# Side-chain swaps in a minibinder against a Bacillaceae SAM-dependent methyltransferase

The starting design is a 68-residue helical minibinder modelled against a SAM-dependent methyltransferase from Bacillaceae.

Target sequence: MTEEIKLSKRLLKVASYLPKGANFADIGSDHAYLACYVCQQDSSAQAIAGEVNKGPLSSALETINKYGLNDVIDARLGDGLAVLQPNEVNQLVIAGMGGALIRSILENGKEKLGNVELIVAQPNVDEKNVRTWYVVNGFKIADEVILEENGHIYEIIVGVRTSDKYQLTEQELLFGPFLLQKKDRLFLEKWKQEKEKLQRVIEQMKQAKVRDTNKIKGFQEQISWIEEVLQDGENGN

Starting binder: MKKLSDEELEDFFEEMRKELAEEGETEGFEDAEAFVKDLAENGGENFKDPEDMKRVFKDIFYFFARLS

Backbone model:
Amino acid sequence: MTEEIKLSKRLLKVASYLPKGANFADIGSDHAYLACYVCQQDSSAQAIAGEVNKGPLSSALETINKYGLNDVIDARLGDGLAVLQPNEVNQLVIAGMGGALIRSILENGKEKLGNVELIVAQPNVDEKNVRTWYVVNGFKIADEVILEENGHIYEIIVGVRTSDKYQLTEQELLFGPFLLQKKDRLFLEKWKQEKEKLQRVIEQMKQAKVRDTNKIKGFQEQISWIEEVLQDGENGN
Amino acid sequence: MKKLSDEELEDFFEEMRKELAEEGETEGFEDAEAFVKDLAENGGENFKDPEDMKRVFKDIFYFFARLS
């Protein structure tokens, strides 16, 4: 009897971007549940589950064995993309990490990514870092999602390999080109919260003994961008 | 919140450095540290409690990183 694999709302959405017959790596796989879910639903799929520590690796091996997926899922010990050989996979999943860490993992192992056509990233913070890495490294953003789970707002940023020139404005890097176009309720809620936080920081900077005028001006520019986005969202919706 | 001693401030910054490093965030820490240290030297009146101080530090850190 095969038990049903339950994924969080966030990881279900990540999985939905993987094509039929995916050959993918799940970096920092958190017990290989995503890989097991995908391969259970699609008998033509195969995966590498990367873990940096032996404890999580042992848990991933137990999960894979429990669902009888040892023939199609390989759990490996390694730091980031060190778990891969060059050109070994066509898709990459990196979820549940800060955007700077995701960018660092991708940059440090980019020689491994020659056959990767799709990256599904779920940064917990610093989404601009992920978008910037895509643009600089020959990936265009193909889709973005914002969702809420257990009181936390998450973004998923889907990159596809392109030979075309692809550039984003600073505002698109910050807000996300797809999220900015849609301006869903969660997107507006996120940026209202970010505006309130940024306003507080600016007020604190104005009270500092040494006032950093250049940083304050930069933050005021970001406030104006956010205000424009929030005003457009209210008027358009 | 009471003004922190120099030792308490250094303990706070070391704790924040450890937390951010666990998230892979290391660049630009010194700018945020310098700013929050200056703010704390004007008294602790800008912070409600230690958890508020952590939130403010992280907000400042990530906002400074976005300017880069």

Binder helix 3 lays I60, F63, F64 and L67 on a largely nonpolar, helical patch of the target around L198, V201, M205 and F219. From helix 2, F35 and L39 meet target Q204. Salt bridges join binder D31 to target K215 and binder R66 to target E194. Throughout, residues numbered above 68 are the target's, and the others named are the binder's.

All structures and binding outcomes here are computed predictions, not measurements. Each candidate is made from the incumbent, the best design so far, and its swaps are kept only if it does better.

## 1. F63->D

F63, on helix 3, contacts target K197, L198, V201 and F219. With the swap in place, predicted binding is worse. Aspartate reaches only L198 and F219, and probably pays for burying a charge among nonpolar groups.

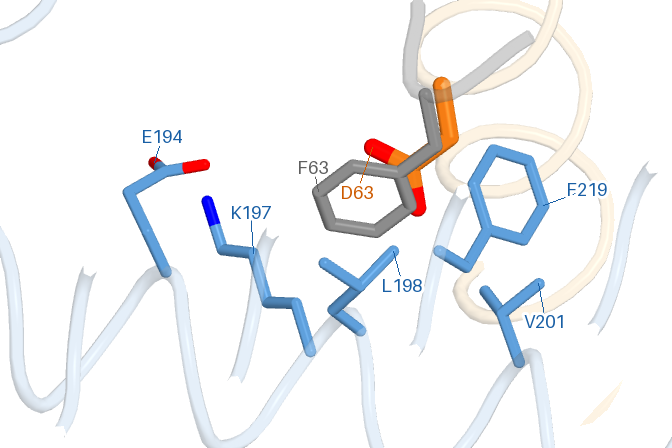
F63->D near target L198, V201 and F219, with the old side chain gray, the new one orange and target residues blue. These views use one predicted model apiece and draw its polar contacts as dashes; the description keeps to bonds found in a majority of the models.

## 2. E25->Q + L39->Y

Loop residue E25 lies near the like-charged target D126, while L39 rests on Q204. The variant is predicted to associate about as readily as the incumbent. Q25 hydrogen-bonds to D126, and Y39 to Q204 and Q207, but Y62 leaves V125 and D126, perhaps offsetting those gains.

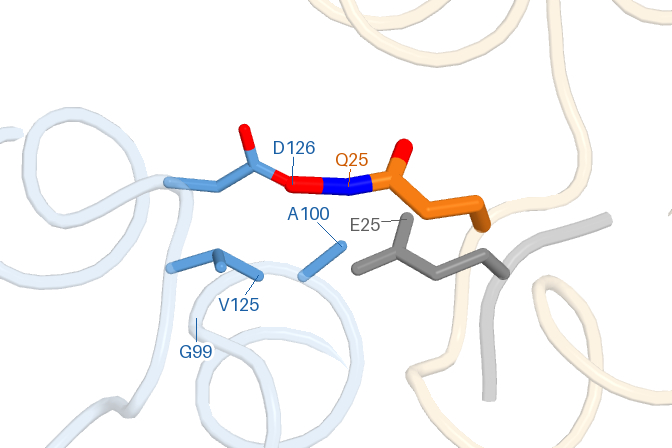
E25->Q beside target V125 and D126.

## 3. F35->M

F35, on helix 2, lies against target Q204 and M205. The swap is computed to be roughly affinity-neutral. Methionine retains only M205, suggesting that an aromatic ring is dispensable here.

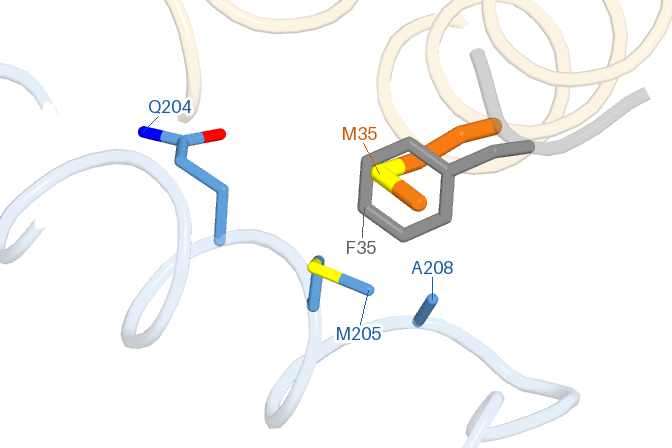
F35->M with target Q204, M205 and A208.

## 4. L39->N + D59->A

L39 touches target Q204, and D59 on helix 3 touches K197. There is reason to expect little change in binding. N39 hydrogen-bonds to Q204, possibly compensating for lost packing, while A59 has no lasting contact.

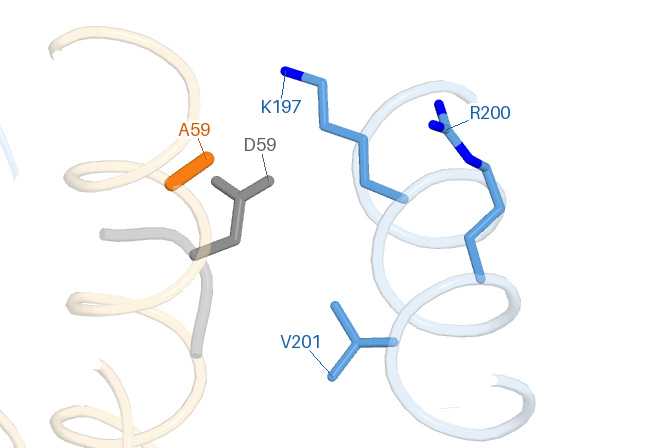
D59->A near target K197, R200 and V201.

## 5. D59->Y + R66->T

On helix 3, D59 meets target K197, while R66 contacts L174 and pairs with E194. With these swaps, the binder is predicted to bind far worse. No reliable pose emerges, so contacts cannot show whether added bulk or the removed charge is responsible.

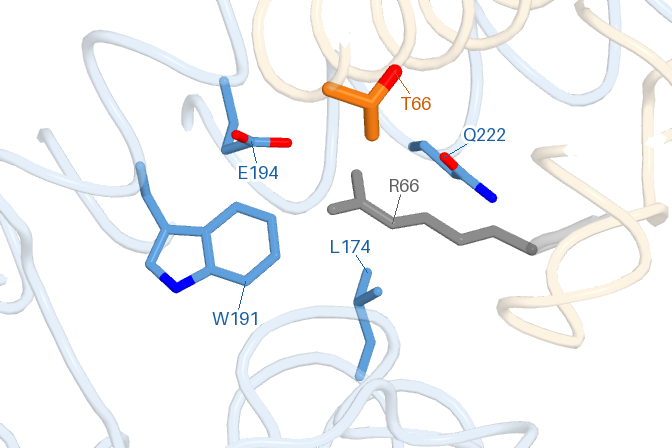
R66->T overlaid on the incumbent's pose, near target L174, W191 and E194.

## 6. D59->W

D59, against target K197, now changes alone. The variant is predicted to associate far less readily, and its placement is again uncertain. Since alanine appears tolerated, a large ring may simply not fit here.

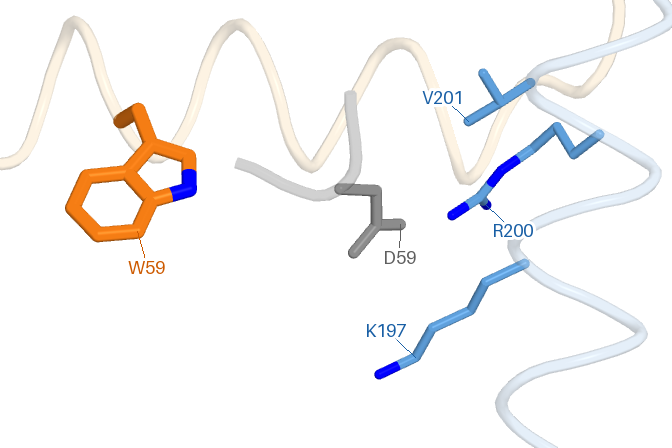
D59->W overlaid on the incumbent's pose, near target K197, R200 and V201.

## 7. F63->V

The F63 ring spans target K197, L198, V201 and F219. The swap is predicted to enhance affinity, and this candidate becomes the incumbent.

Valine gives up K197 but keeps the nonpolar partners. Elsewhere, binder E23 gains a hydrogen bond to the G98 backbone, and E25 replaces Y62 against V125 and D126. A smaller side chain may let the binder settle differently. Aspartate brings the same E23 and E25 contacts yet fares worse, so staying nonpolar probably matters too.

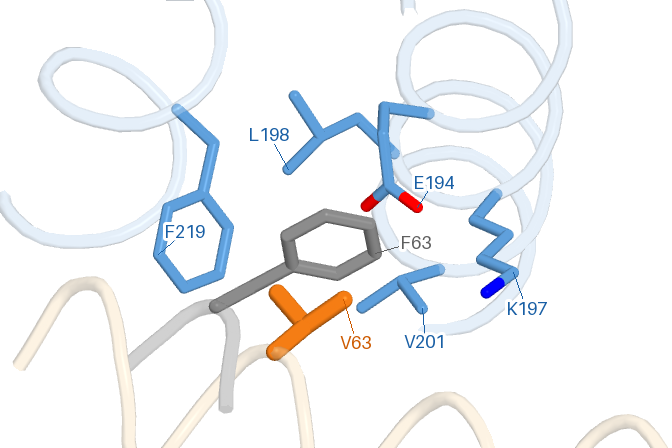
F63->V among target K197, L198, V201 and F219.

## 8. L39->Q

L39, on helix 2, leans on target Q204. There is reason to expect much weaker binding from this swap. Glutamine only grazes Q204, and the recent E23 and E25 contacts disappear. Tyrosine and asparagine both engage Q204 in the earlier neutral pairs, so lost contact is a likelier cause than polarity itself.

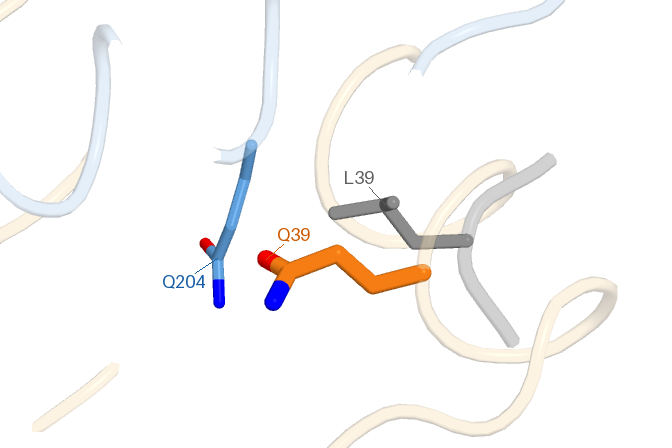
L39->Q beside target Q204.

## 9. Y62->H

Y62, on helix 3, has no stable target contact in the incumbent. With histidine in place, modelled binding is worse. H62 touches V125 and hydrogen-bonds to D126, but E25 loses D126 and E23 loses a bond to G98. Histidine may compete with E25 for this target loop.

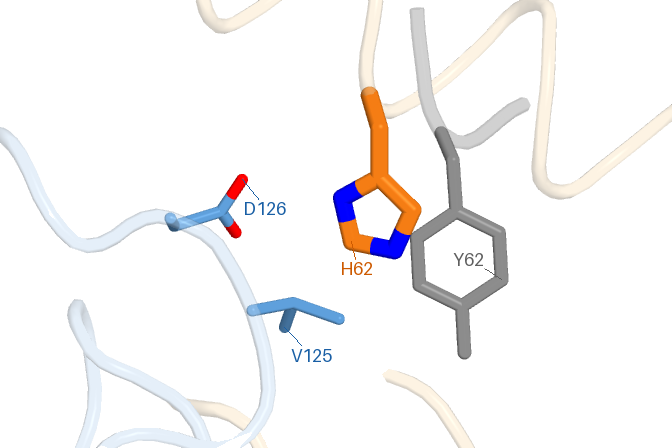
Y62->H with target V125 and D126.

## 10. A65->S

A65, on helix 3, makes no persistent target contact. The variant is predicted to associate far less readily. Serine merely brushes D126, while E23 and E25 lose contacts with G98, V125 and D126. Serine's lower helix propensity may contribute, but its own contacts do not explain so large a drop.

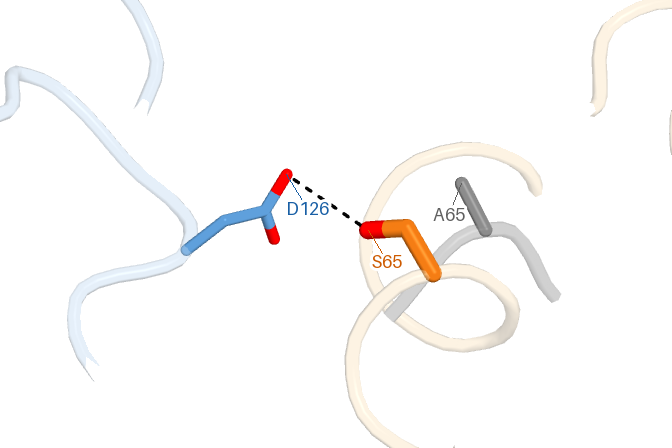
A65->S near target D126.

## 11. E25->N + G43->N

E25 sits against target V125 and D126, while G43, in another loop, has no steady partner. The pair is predicted to reduce affinity. N25 shifts to A100, and N43 scarcely reaches Q207. Lost packing may outweigh relief of the charge repulsion, or the loop may need glycine's flexibility.

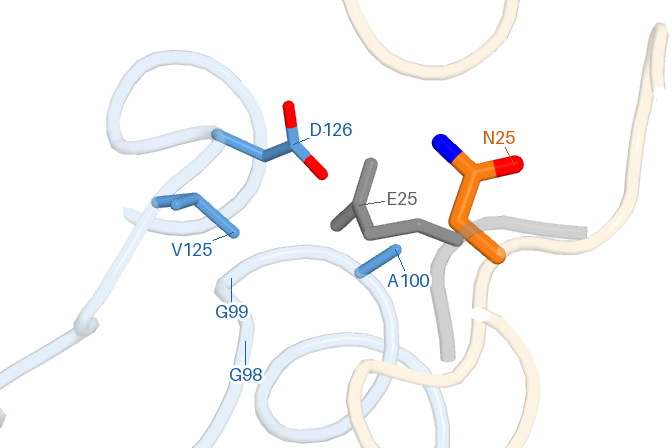
E25->N near target A100, V125 and D126.

## 12. N46->Q + F47->L

In the incumbent's loop before helix 3, N46 hydrogen-bonds to target Q204 and Q207, and F47 rests on Q204. These swaps are expected to make binding much weaker. Q46 only skims Q204, L47 disengages, and E23 and E25 lose contacts too. This loop may help orient the binder, though neither swap can be singled out.

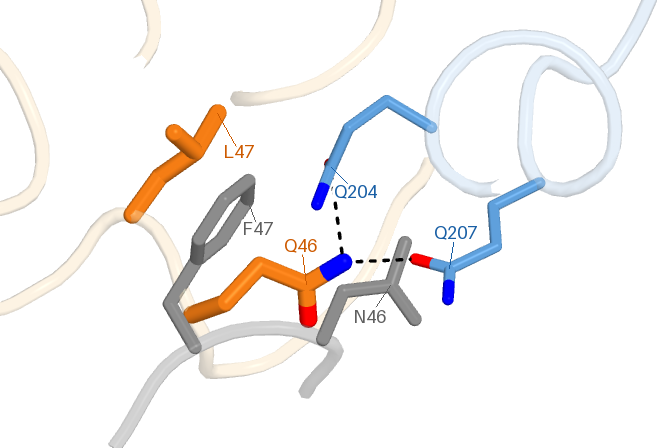
N46->Q + F47->L near target Q204 and Q207, with the old binder overlaid on the new pose.

## 13. E23->H

E23, on helix 1, hydrogen-bonds to the target G98 backbone through both its main chain and side chain. With this swap, predicted binding is worse. Histidine lies against G98 and N124 without those bonds, suggesting that packing is a poor substitute here.

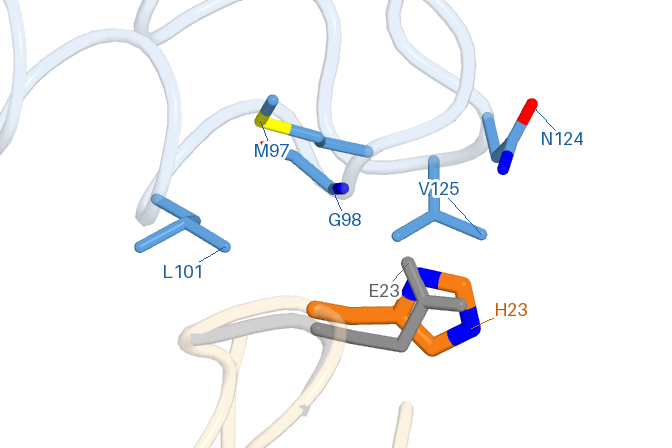
E23->H beside target G98, L101 and N124.

## 14. N46->I + V63->F

N46 bonds to target Q204 and Q207, and V63 contacts L198, V201 and F219. The variant is predicted to associate far less readily. I46 makes no stable contact, F63 regains K197, and the E23 and E25 contacts that came with valine vanish. Restoring the ring and removing the amide probably both contribute.

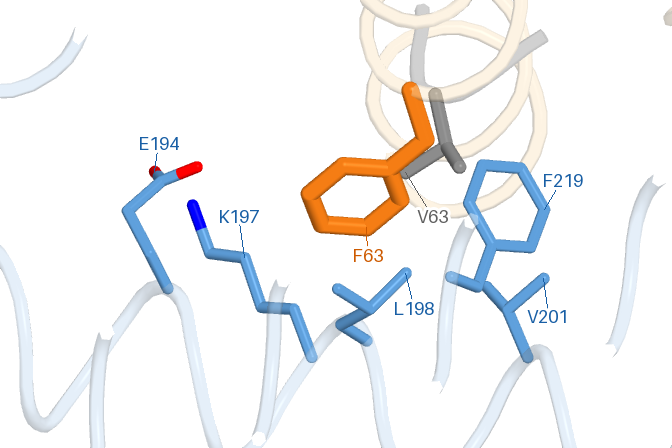
V63->F among target K197, L198, V201 and F219.

## 15. N46->Y + R66->N

N46 bonds to target Q204 and Q207, while R66 touches D126 and pairs with E194. Together the swaps are computed to reduce affinity. Y46 lies against both glutamines and still bonds to Q207, whereas N66 keeps only D126. The missing salt bridge is a plausible cause, but is not isolated.

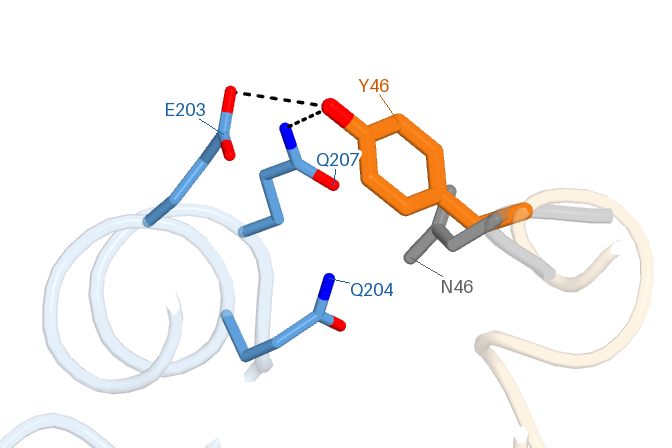
N46->Y near target E203, Q204 and Q207.

## 16. F35->L + N42->Q

On helix 2, F35 covers target Q204, M205 and A208, while N42 has no regular partner. There is reason to expect stronger binding, and this candidate becomes the incumbent.

L35 keeps M205, and Q42 hydrogen-bonds to the Q207 backbone. Binder E25 and D38 gain bonds to the backbones of G99 and K209, respectively, while N46 loses its bond to Q204. Less bulk and a longer amide may seat the helix better, but the credit belongs to the pair.

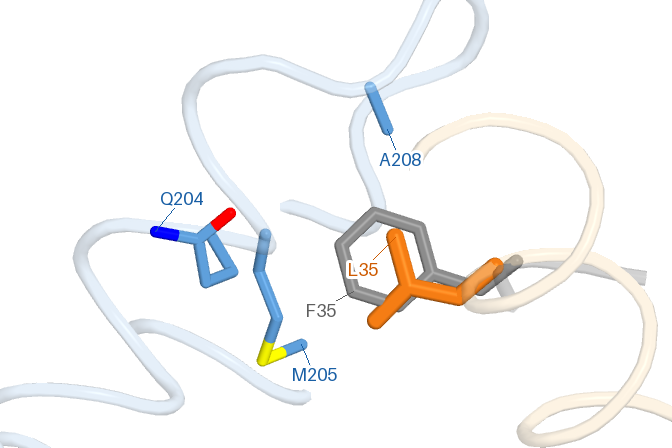
F35->L with target Q204, M205 and A208.

## 17. D31->E + Y62->H

D31, on helix 2, pairs with target K215, and Y62 lacks a consistent contact. With both swaps, predicted binding is worse. E31 preserves the salt bridge and H62 meets V125, but E23 loses bonds to G98 and N124, and E25 comes off D126. The resemblance to candidate 9 points toward histidine without clearing E31.

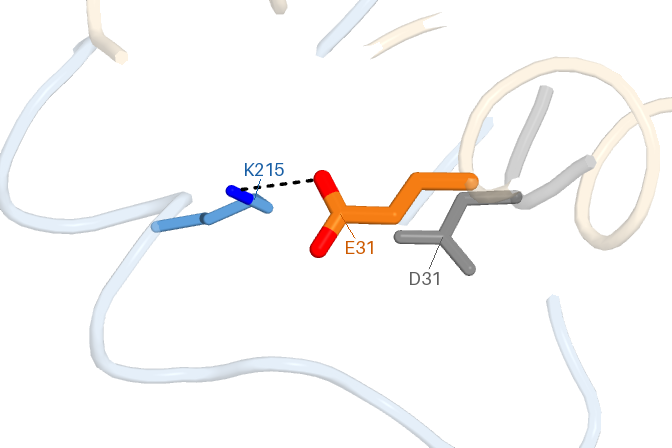
D31->E beside target K215.

## What the target favors

The best design comes from candidate 16 and carries F35->L + N42->Q + F63->V. It is predicted to bind far better than the start, with a confidently modelled interface.

Final binder: MKKLSDEELEDFFEEMRKELAEEGETEGFEDAEALVKDLAEQGGENFKDPEDMKRVFKDIFYVFARLS

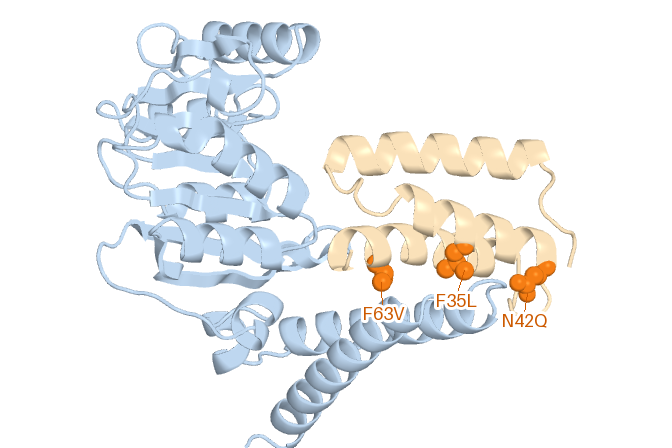
The final complex, with the target pale blue, the binder pale orange and side chains that differ from the start as orange spheres.

The predictions favor a nonpolar helix 3 face, formed by I60, V63, F64 and L67, against target L198, V201, M205 and F219. Compact valine suits position 63 better than phenylalanine or aspartate. On helix 2, they favor leucine at 35 together with glutamine at 42, and a side chain at 39 that stays on target Q204.

Around this core, the favored design uses glutamates at 23 and 25 to bond to the target backbone from G98 to A100. Its salt bridges run from binder D31 to K215, E41 to K209, D52 and D59 to R200, and R66 to E194.

The predictions argue against large aromatics at 59, glutamine at 39, histidine at 23 or 62, and serine at 65. Changes to N46, F47 and R66 also fare poorly, though they are tested only in pairs. A new local contact is not enough by itself, and many of the candidates predicted to bind more weakly also loosen the hold of E23 and E25 on the target loops.